# An antibody Fv against flagellar protein FliT

The starting design is an antibody Fv that lies along a helical face of FliT from Paenibacillus, with VH toward one end of the site and VL covering the rest. All structures here are predictions, and each effect on binding is assessed from the modelled complex, with nothing measured.

FliT, possibly a single domain of the protein: MMIQAMTFKLSQQIDDYLDLLNYAKLIGDLEWSADILQTLETLYNTGEEELRKDLEEQLWRQFDQVNARMMDLFVQIRQSEDEAHKQILLEQMWTLKLERITISQQLKTHTDKI

Starting Fv: VH: QVQLQESGAELVRPGASVKLSCKASGYTSTDYNMNWVKQRPGQGLEWIGNIFPKSGNANYNQKFKDKATLTVDKSSNTAYIQLSSPTSEDSAVYYCTRIDEYGAYWGQGTTLTVSA VL: DIQLTQSPALMSASPGEKVTMTCSASSSVGNVYWYQQKPRSSPKPWIYLVLNLASGVPARFSGSGSGTSYSLTISSMEAEDAATYYCQQLKDNRYTFGGGTKLELK

The predicted pose of the binder on its target:
């Protein structure tokens, strides 16, 4: 959902500078063209860093949510005297353990690229 | 080596109840759900339900709740699916499958044909 | 309850082409498994826990995604990759399959 490539504002800035680059090339201003290219490179790098940071934060939030749910289920299992209900909770715990493994792997993959 | 051996192909008359089996073998006793999956000719995969062997607790896809009954025999490590009042719509391949954190295991499939 | 929609239902690719197919969930799920099935064969485990290749699956395959959106990618199509691919989710011990994507060699 938040995985749209760039924010609307950043995308508009890049489009504006691309228009300026075309104009600078048209009038033959090589020095201005080089300055615009450097500005574009900076905008791309900043956008990539912000997206990467947002993705990492999202993964950590998901990890914390799963851990909190697992703790809640653990407490309910310990307090339950109904074996049928306890079994339902254990089945939910099993799928949460798998979710935790997946998020951990995604975090490791994201971190290894840094 | 986990292996899931399903019962052989079945041909039944409409309305004649049928029970298919899936014998699990390999490493250690584990608390894994056994799932049942239906596939009609030329169609996709449908989850019927699963069962926890340790408790015998079964969960069903609502579509199959009045059609399928899942049971286990823990002493033989065998899971069963019983189909009530079969019709031609029940003619399909039935798979048993087990999922874990390292992948999935599938039986070879049992072809059920409900004759006209 | 949770419905998985695979897109496209049918696609073709030439050898060497990059292939991407998607699996969309009606609500957030935490894991997706992928299966490859060829005619007259049982489904084969292909990708587990979103991103892990099953034993024997070529490195040209990859999986990704989270929440409601997941994908399977083939970096460079091979003839042997022509098959139907199914996604599956397992949230709350209730399993569902997508409708499948049939991938044909062009």
């Amino acid at each position: 959902m938040m995985i749209q490539a760039m924010t609307f504002k950043l995308s508009q800035q890049i489009d504006d500078y691309l228009d300026l680059l075309n104009y600078a090339k048209l009038i033959g201003d090589l020095e201005w063209s080089a300055d615009i290219l450097q500005t574009l490179e900076t905008l791309y790098n900043t956008g990539e860093e912000e997206l990467r940071k947002d993705l990492e934060e999202q993964l950590w939030r998901q990890f914390d949510q799963v851990n909190a749910r697992m703790m809640d289920l653990f407490v309910q299992i310990r307090q339950s005297e109904d074996e049928a209900h306890k079994q339902i909770l254990l089945e939910q715990m099993w799928t949460l353990k798998l979710e935790r493994i997946t998020i951990s792997q995604q975090l490791k993959t994201h971190t290894d690229k840094i | 080596q986990v292996q899931l051996q399903e019962s052989g192909a079945e041909l039944v008359r409409p309305g004649a109840s049928v029970k298919l089996s899936c014998k699990a073998s390999g490493y250690t006793s584990t608390d894994y759900n056994m799932n049942w999956v239906k596939q009609r000719p030329g169609q996709g995969l449908e989850w019927i339900g699963n069962i926890f062997p340790k408790s015998g607790n079964a969960n069903y896809n609502q579509k199959f709740k009045d059609k399928a009954t899942l049971t286990v025999d823990k002493s033989s490590n065998t899971a069963y699916i019983q189909l009530s009042s079969p019709t031609s719509e029940d003619s399909a391949v039935y798979y048993c499958t087990r999922i874990d954190e390292y992948g999935a295991y599938w039986g070879q499939g049992t072809t059920l044909t409900v004759s006209a | 309850d949770i419905q998985l929609t695979q897109s496209p239902a049918l696609m073709s690719a030439s050898p060497g082409e990059k292939v991407t197919m998607t699996c969309s969930a009606s609500s957030s799920v935490g894991n997706v498994y992928w299966y490859q099935q060829k005619p007259r064969s049982s489904p084969k485990p292909w990708i587990y826990l979103v991103l892990n290749l099953a034993s024997g699956v070529p490195a040209r395959f990859s999986g990704s995604g989270s929440g409601t959106s997941y994908s399977l990618t083939i970096s460079s199509m091979e003839a042997e990759d022509a098959a139907t691919y199914y996604c599956q989710q397992l949230k709350d011990n209730r399993y569902t399959f997508g409708g499948g994507t049939k991938l044909e060699l062009k």

Numbering runs sequentially along each chain. Binder residues are marked VH or VL, and unmarked residues belong to FliT.

At one end, VH Phe52 and VH Ser55 rest against Gln87, while VH Asn57, VH Asn59 and VL Asn93 hydrogen-bond to Glu91. In the middle, VL Asn31 bonds to Thr102 and the Leu98 backbone. CDR-L2 follows the helix from Leu98 to Gln106. Each mutant is built on the incumbent, the best design so far, and compared with it.

## CDR-L2 and neighbouring loops

The first mutant is VL p.Leu49Tyr, at a leucine that packs against Leu98 and Ile101. It comes out far behind in the prediction. The model cannot place the Fv reliably, so no new contacts can be read. A large ring with a polar tip may fit this hydrophobic patch less well than leucine.

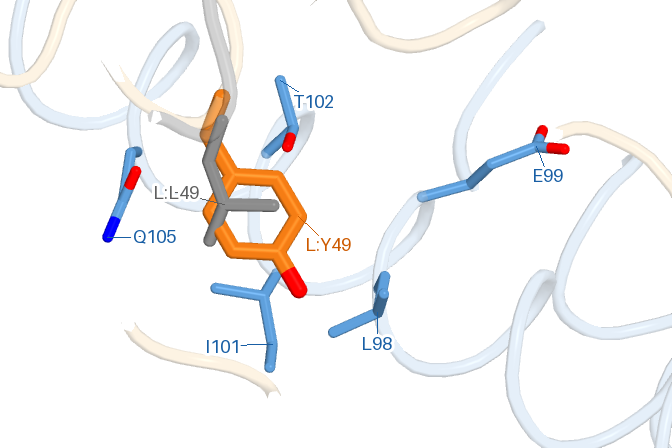
VL p.Leu49Tyr overlaid on the incumbent's pose near Leu98, Ile101 and Thr102, with the old side chain gray, the new one orange and FliT residues blue. The close-ups each come from a single predicted structure, whose polar contacts are dashed; a bond that most other predictions lack is treated as absent in the text.

The next mutant combines VH p.Ile99Gln, VL p.Val50Ile and VL p.Leu90Tyr. VH Ile99 grazes Trp94, VL Val50 packs on Thr102, and VL Leu90 lightly brushes Thr95 and Leu98. The set is predicted to be strongly deleterious and yields no dependable pose. Added polarity near Trp94 or added bulk at the VL sites could be responsible.

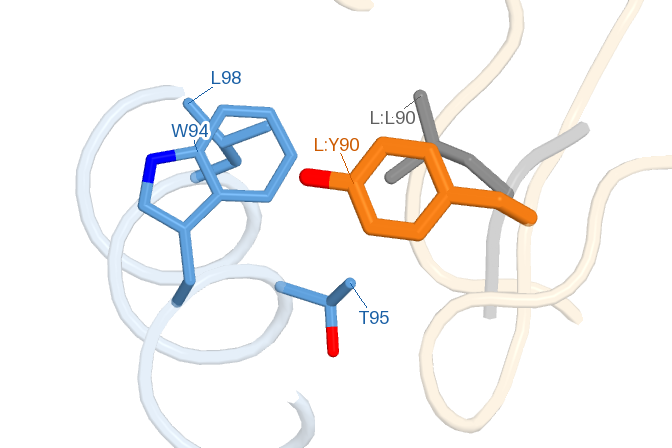
VL p.Leu90Tyr overlaid on the incumbent's pose beside Trp94, Thr95 and Leu98.

VH p.Asn57Tyr replaces a hydrogen-bond partner of Glu91, while VL p.Leu49Ile reshapes the side chain on Leu98 and Ile101. The modelled interaction gets much weaker, and the binding mode becomes uncertain. Either the lost amide or isoleucine's branch near the backbone might disturb the fit.

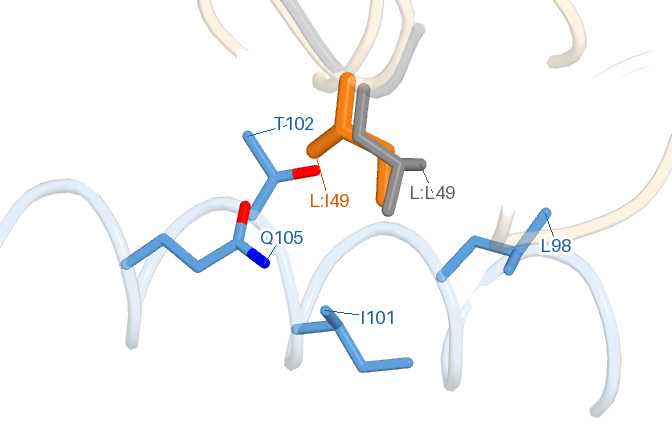
VL p.Leu49Ile overlaid on the incumbent's pose near Leu98 and Ile101.

VL p.Asn31Ala removes the group that bonds to Thr102 and the Leu98 backbone. It comes with VL p.Leu51Phe, at a residue lying against Gln105 and Gln106. This pair falls far behind in the prediction, with no trustworthy placement. Alanine's inability to make side-chain hydrogen bonds is a plausible cause, though the new ring may contribute.

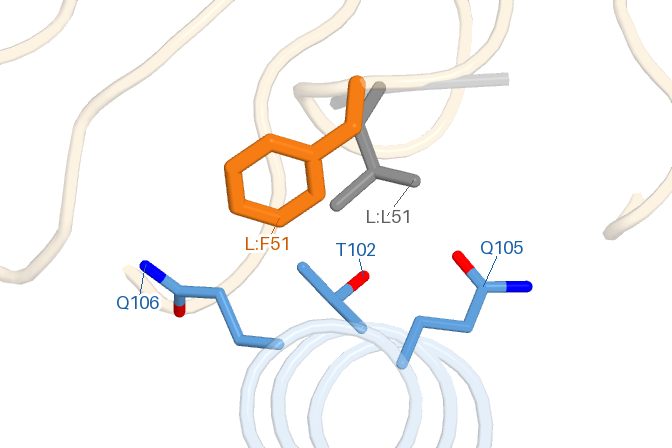
VL p.Leu51Phe with Thr102, Gln105 and Gln106.

VL p.Asn52Arg alone alters the asparagine that hydrogen-bonds to Gln105. It is predicted to be deleterious, and its contacts are unresolved. Arginine can donate hydrogen bonds, but its length and charge may suit this glutamine less well than a short, neutral amide.

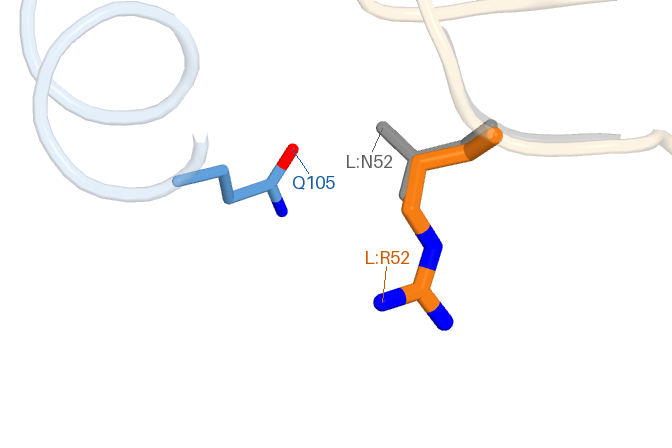
VL p.Asn52Arg next to Gln105.

## CDR-H3 and the VL loops

VH p.Asp100Val changes a CDR-H3 residue that only skims Trp94. The modelled interaction weakens sharply, and the Fv has no settled position. So slight a contact does not explain the result, although the aspartate might support the loop's shape.

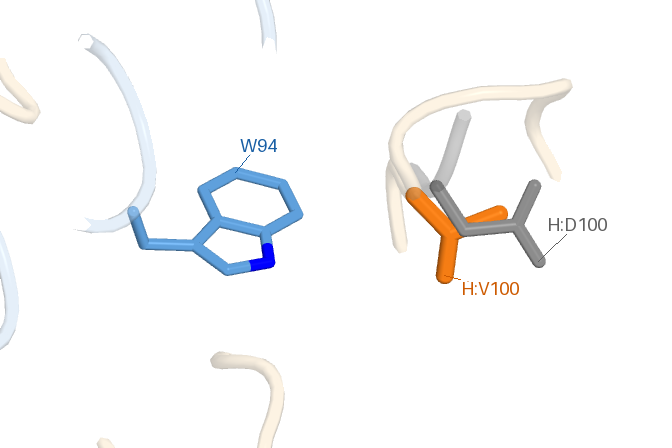
VH p.Asp100Val overlaid on the incumbent's pose near Trp94.

VL p.Asn52Leu returns to the partner of Gln105, this time with a nonpolar side chain of similar size. The mutant comes out behind in the prediction, again without a reliable pose. Taken with the arginine result, this suggests that the position needs both short reach and hydrogen bonding.

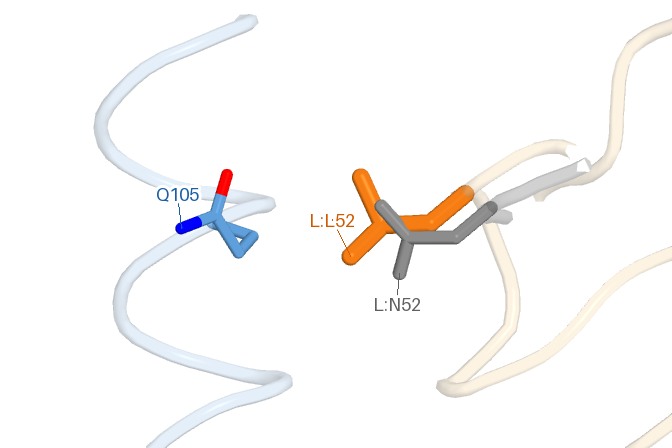
VL p.Asn52Leu next to Gln105.

VL p.Asn31Ala and VL p.Leu51Phe reappear, at the contacts with Leu98, Thr102, Gln105 and Gln106. They are joined by VL p.Asn93Ile, where the asparagine bonds to and packs on Glu91. The trio is predicted to be highly deleterious and cannot be placed with confidence. The pair already fares badly without the isoleucine, so little can be inferred about that addition.

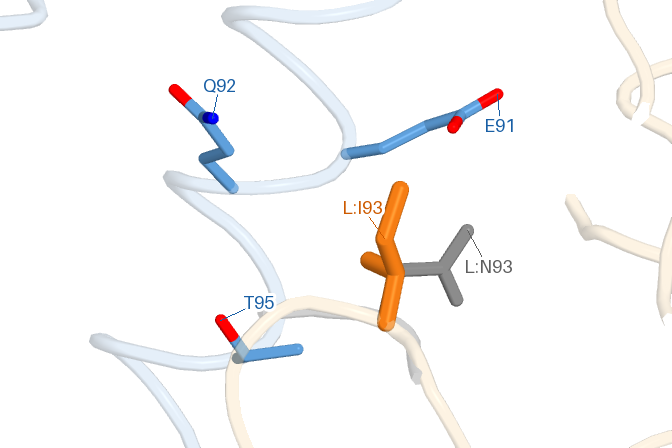
VL p.Asn93Ile with Glu91, Gln92 and Thr95.

VL p.Val50Asn, VL p.Leu51Tyr and VL p.Asn93Tyr change residues that touch, respectively, Thr102, the Gln105 and Gln106 pair, and Glu91. The modelled interaction gets far weaker, leaving no clear pose. Two bulky rings may crowd the helix, or the valine's nonpolar packing may be missed.

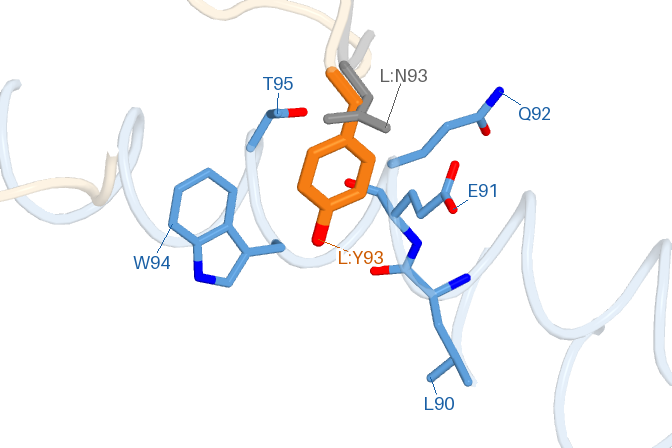
VL p.Asn93Tyr overlaid on the incumbent's pose near Glu91, Trp94 and Thr95.

## CDR-L1 and the Glu91 patch

VL p.Gly30Val adds a side chain where glycine makes only glancing contact with Glu99 and Thr102. It comes out ahead in the prediction and becomes the incumbent. The valine packs on Glu99, Thr102 and Ile103, probably covering surface that glycine leaves open.

The network around Glu91 also shifts. VH Ser55 gains a hydrogen bond to it and VH Asn59 loses one, while VL Asn93 trades its earlier bond and packing for a bond to the Glu91 backbone.

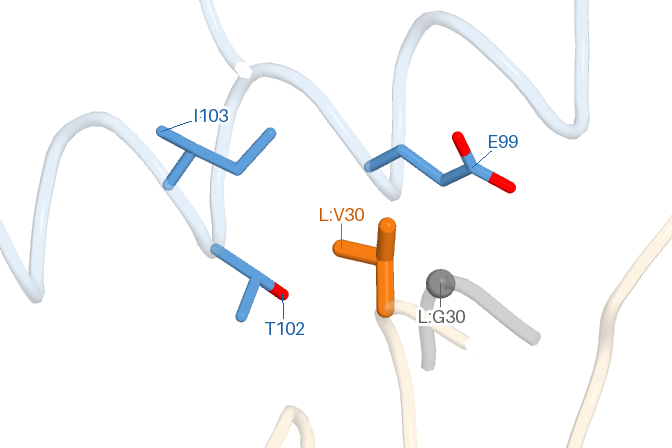
VL p.Gly30Val with Glu99, Thr102 and Ile103.

The following mutant carries VH p.Asn57Ile, VL p.Leu49Val and VL p.Asn93Lys. VH Asn57 bonds to Glu91, and VL Asn93 to Thr95 and the Glu91 backbone. VL Leu49 now only brushes Leu98, Ile101, Thr102 and Gln105. The combination is predicted to be strongly deleterious, with no credible pose. Replacing both asparagines may dismantle the polar network, and a lysine near the glutamate evidently does not rescue this set.

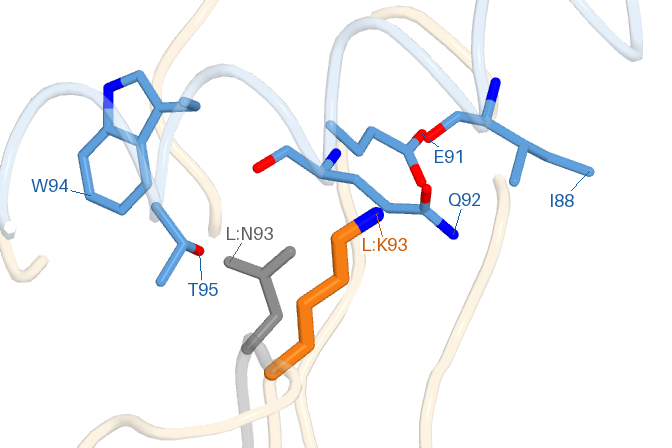
VL p.Asn93Lys overlaid on the incumbent's pose near Glu91, Gln92 and Thr95.

VH p.Asn33Phe and VL p.Ser28Gly change residues with no consistent contact on FliT. Alongside them, VL p.Asn31Thr replaces the asparagine that packs on Thr102 and bonds to it and to the Leu98 backbone. The modelled interaction gets stronger, and all three mutations are carried forward.

VH Phe33 packs on Glu91 and Trp94, VL Thr31 keeps only the Thr102 hydrogen bond, and VL Gly28 stays out of contact. Elsewhere, the VH Asp31 backbone bonds to Trp94, VL Leu49 packs on Thr102 and VL Val50 reaches Gln106, while VL Val30 stops packing on Thr102. A ring against the tryptophan is an attractive explanation, but no mutant tests it alone.

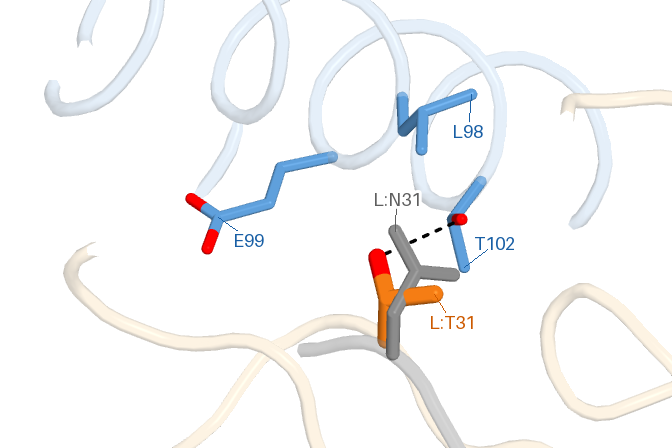
VL p.Asn31Thr with Leu98, Glu99 and Thr102.

VH p.Pro53Val, at a position with no steady FliT contact, is paired with VL p.Val30Ala, which trims the side chain on Glu99 and Ile103. Together they are predicted to be beneficial, making this the new incumbent. VL Ala30 retains both contacts, and VH Val53 still makes none. VH Phe52 gains packing on Trp94, and VL Thr31 on Glu99 and Thr102. A methyl group thus seems sufficient at VL position 30. The smaller residue or the loss of proline may let the loops settle closer.

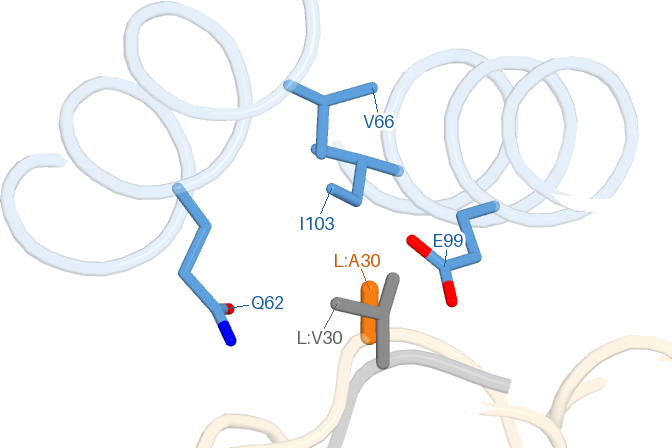
VL p.Val30Ala with Gln62, Val66, Glu99 and Ile103.

## CDR-H2 and the VL contacts

VH p.Asn57Lys replaces a residue that bonds to and packs on Glu91. Its companion, VL p.Val29Gln, lies where the backbone bonds to Gln62. The mutant comes out well behind in the prediction, and its pose is uncertain. Lysine may be too long to reproduce the asparagine's geometry, or glutamine may distort CDR-L1.

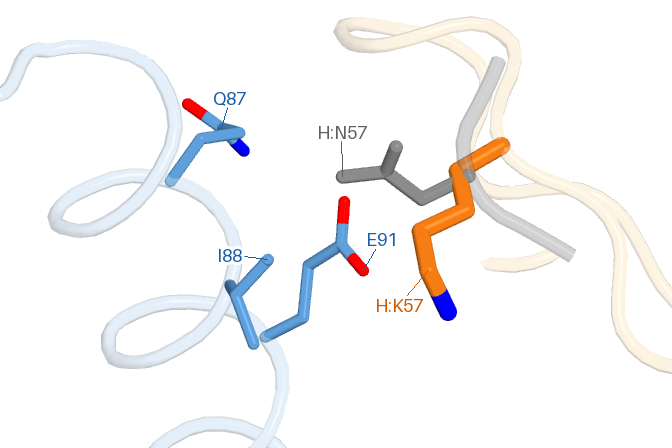
VH p.Asn57Lys with Gln87, Ile88 and Glu91.

VH p.Phe52Leu, VH p.Ile99Ser and VL p.Leu51Tyr come next. The phenylalanine packs on Glu91 and Trp94, the isoleucine grazes Trp94 and Leu98, and the leucine rests on Gln106. The modelled interaction becomes much weaker, with no reliable arrangement. Both VH mutations reduce nonpolar surface near Trp94, though the tyrosine could also be at fault.

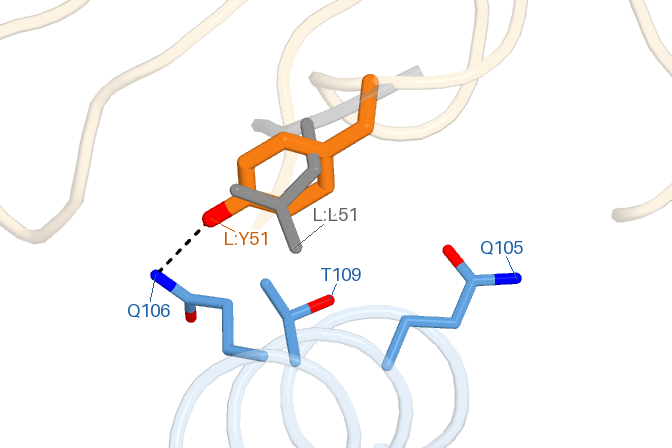
VL p.Leu51Tyr with Gln105, Gln106 and Thr109.

VH p.Ser55Arg lengthens a residue that packs on Gln87 and hydrogen-bonds to Glu91. It is predicted to be strongly deleterious. The arginine packs on both residues and even forms a salt bridge with Glu91. However, VH Phe33 loses its packing on Glu91, VL Thr31 its packing on Glu99, and VL Asn93 its bond to the Glu91 backbone. Accommodating the long side chain probably shifts the Fv, costing more than the charge pair returns.

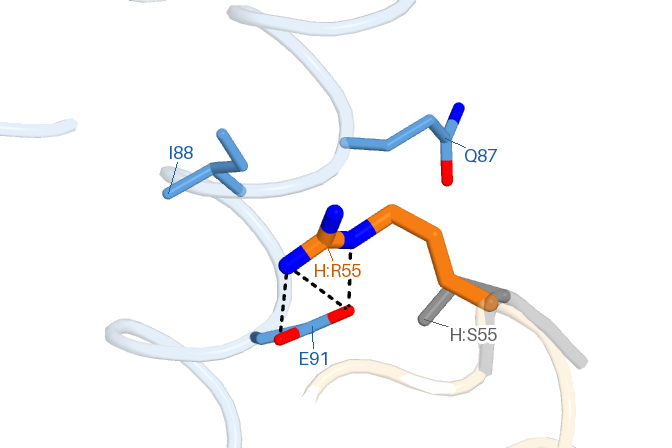
VH p.Ser55Arg with Gln87, Ile88 and Glu91.

VH p.Phe52Leu, removing the ring on Glu91 and Trp94, is now combined with VL p.Leu49Asp, at the leucine on Leu98 and Thr102. This mutant lands far behind in the prediction and has no dependable pose. Burying a carboxylate against Leu98 is likely to be costly, but its effect cannot be separated from the loss of the ring.

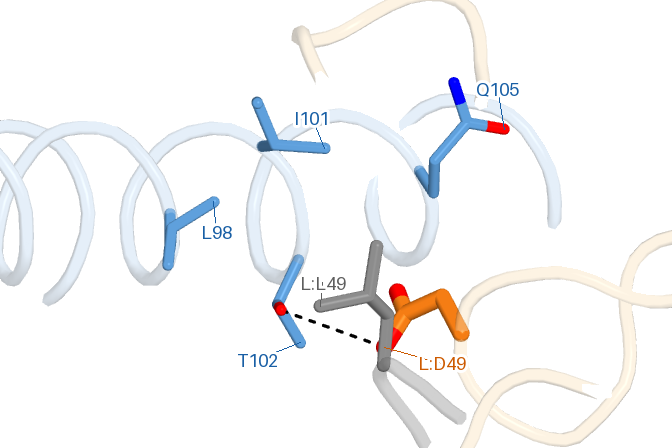
VL p.Leu49Asp with Leu98, Ile101, Thr102 and Gln105.

VL p.Ala30Gly removes the methyl on Glu99 and Ile103. VL p.Thr31Ala shortens a residue that packs on Glu99 and Thr102 and bonds to the latter, and VL p.Leu51Phe enlarges the one on Gln106. The modelled interaction gets far weaker, and no placement is convincing. Stripping CDR-L1 of packing and a hydrogen bond would fit the earlier results, although the phenylalanine again complicates the reading.

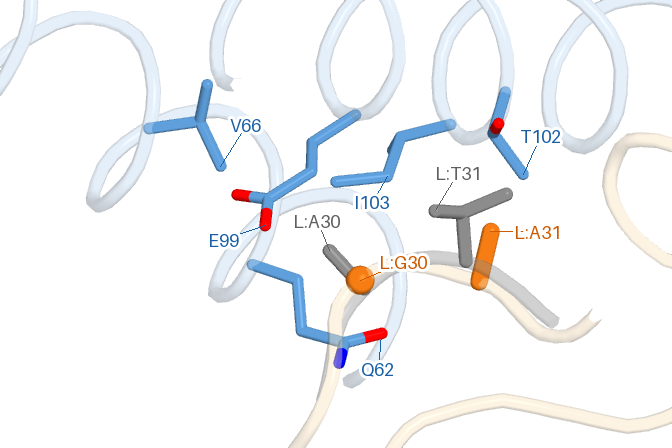
VL p.Ala30Gly and VL p.Thr31Ala overlaid on the incumbent's pose near Glu99, Thr102 and Ile103.

## The resulting complex

The best design overall is the incumbent established by VH p.Pro53Val with VL p.Val30Ala. Relative to the start, it carries VH p.Asn33Phe, VH p.Pro53Val, VL p.Ser28Gly, VL p.Gly30Ala and VL p.Asn31Thr. It comes out far ahead of the starting Fv in the prediction, and its interface is modelled with confidence.

Final Fv: VH: QVQLQESGAELVRPGASVKLSCKASGYTSTDYFMNWVKQRPGQGLEWIGNIFVKSGNANYNQKFKDKATLTVDKSSNTAYIQLSSPTSEDSAVYYCTRIDEYGAYWGQGTTLTVSA VL: DIQLTQSPALMSASPGEKVTMTCSASSGVATVYWYQQKPRSSPKPWIYLVLNLASGVPARFSGSGSGTSYSLTISSMEAEDAATYYCQQLKDNRYTFGGGTKLELK

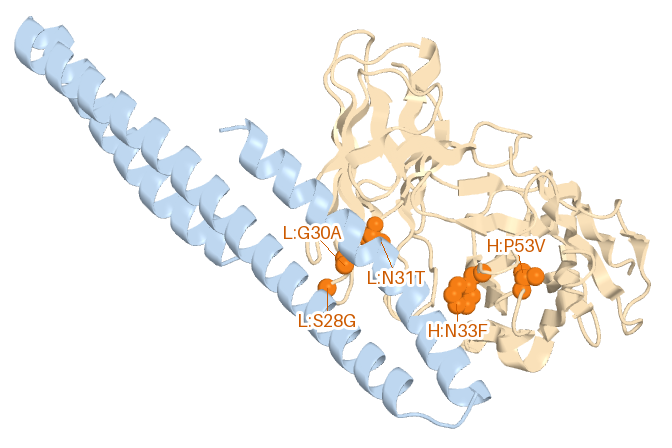
The whole final complex, with FliT pale blue, the Fv pale orange and side chains that differ from the start as orange spheres.

## What FliT wants from a binder

The predictions favor aromatic packing against Glu91 and Trp94, supplied by VH Phe33 and VH Phe52, with short, neutral hydrogen-bond partners around Glu91 at VH Ser55, VH Asn57 and VL Asn93. Along the middle of the helix, they favor a small nonpolar side chain at VL position 30 for Glu99 and Ile103, and a compact polar one at VL position 31 for Thr102.

From Thr95 to Gln106, the favored design keeps aliphatic packing from VL Leu90, Leu49, Val50 and Leu51, and the amide of VL Asn52 for Gln105. VL Tyr95 adds a hydrogen bond to Thr95, while VL Val29, Gly65 and Ser66 bond to Gln62, Gln106 and Gln58, respectively.

The clearest things to avoid, each predicted to be deleterious on its own, are tyrosine at VL position 49, arginine or leucine at VL position 52, arginine at VH position 55 and valine in place of VH Asp100. Rings at VL position 51, alanine at VL position 31 and replacements for VH Phe52, VH Asn57 or VL Asn93 are also suspect, but appear only in combinations. Around Glu91, the predictions favor a close fit of short polar side chains over a long cation added for a salt bridge.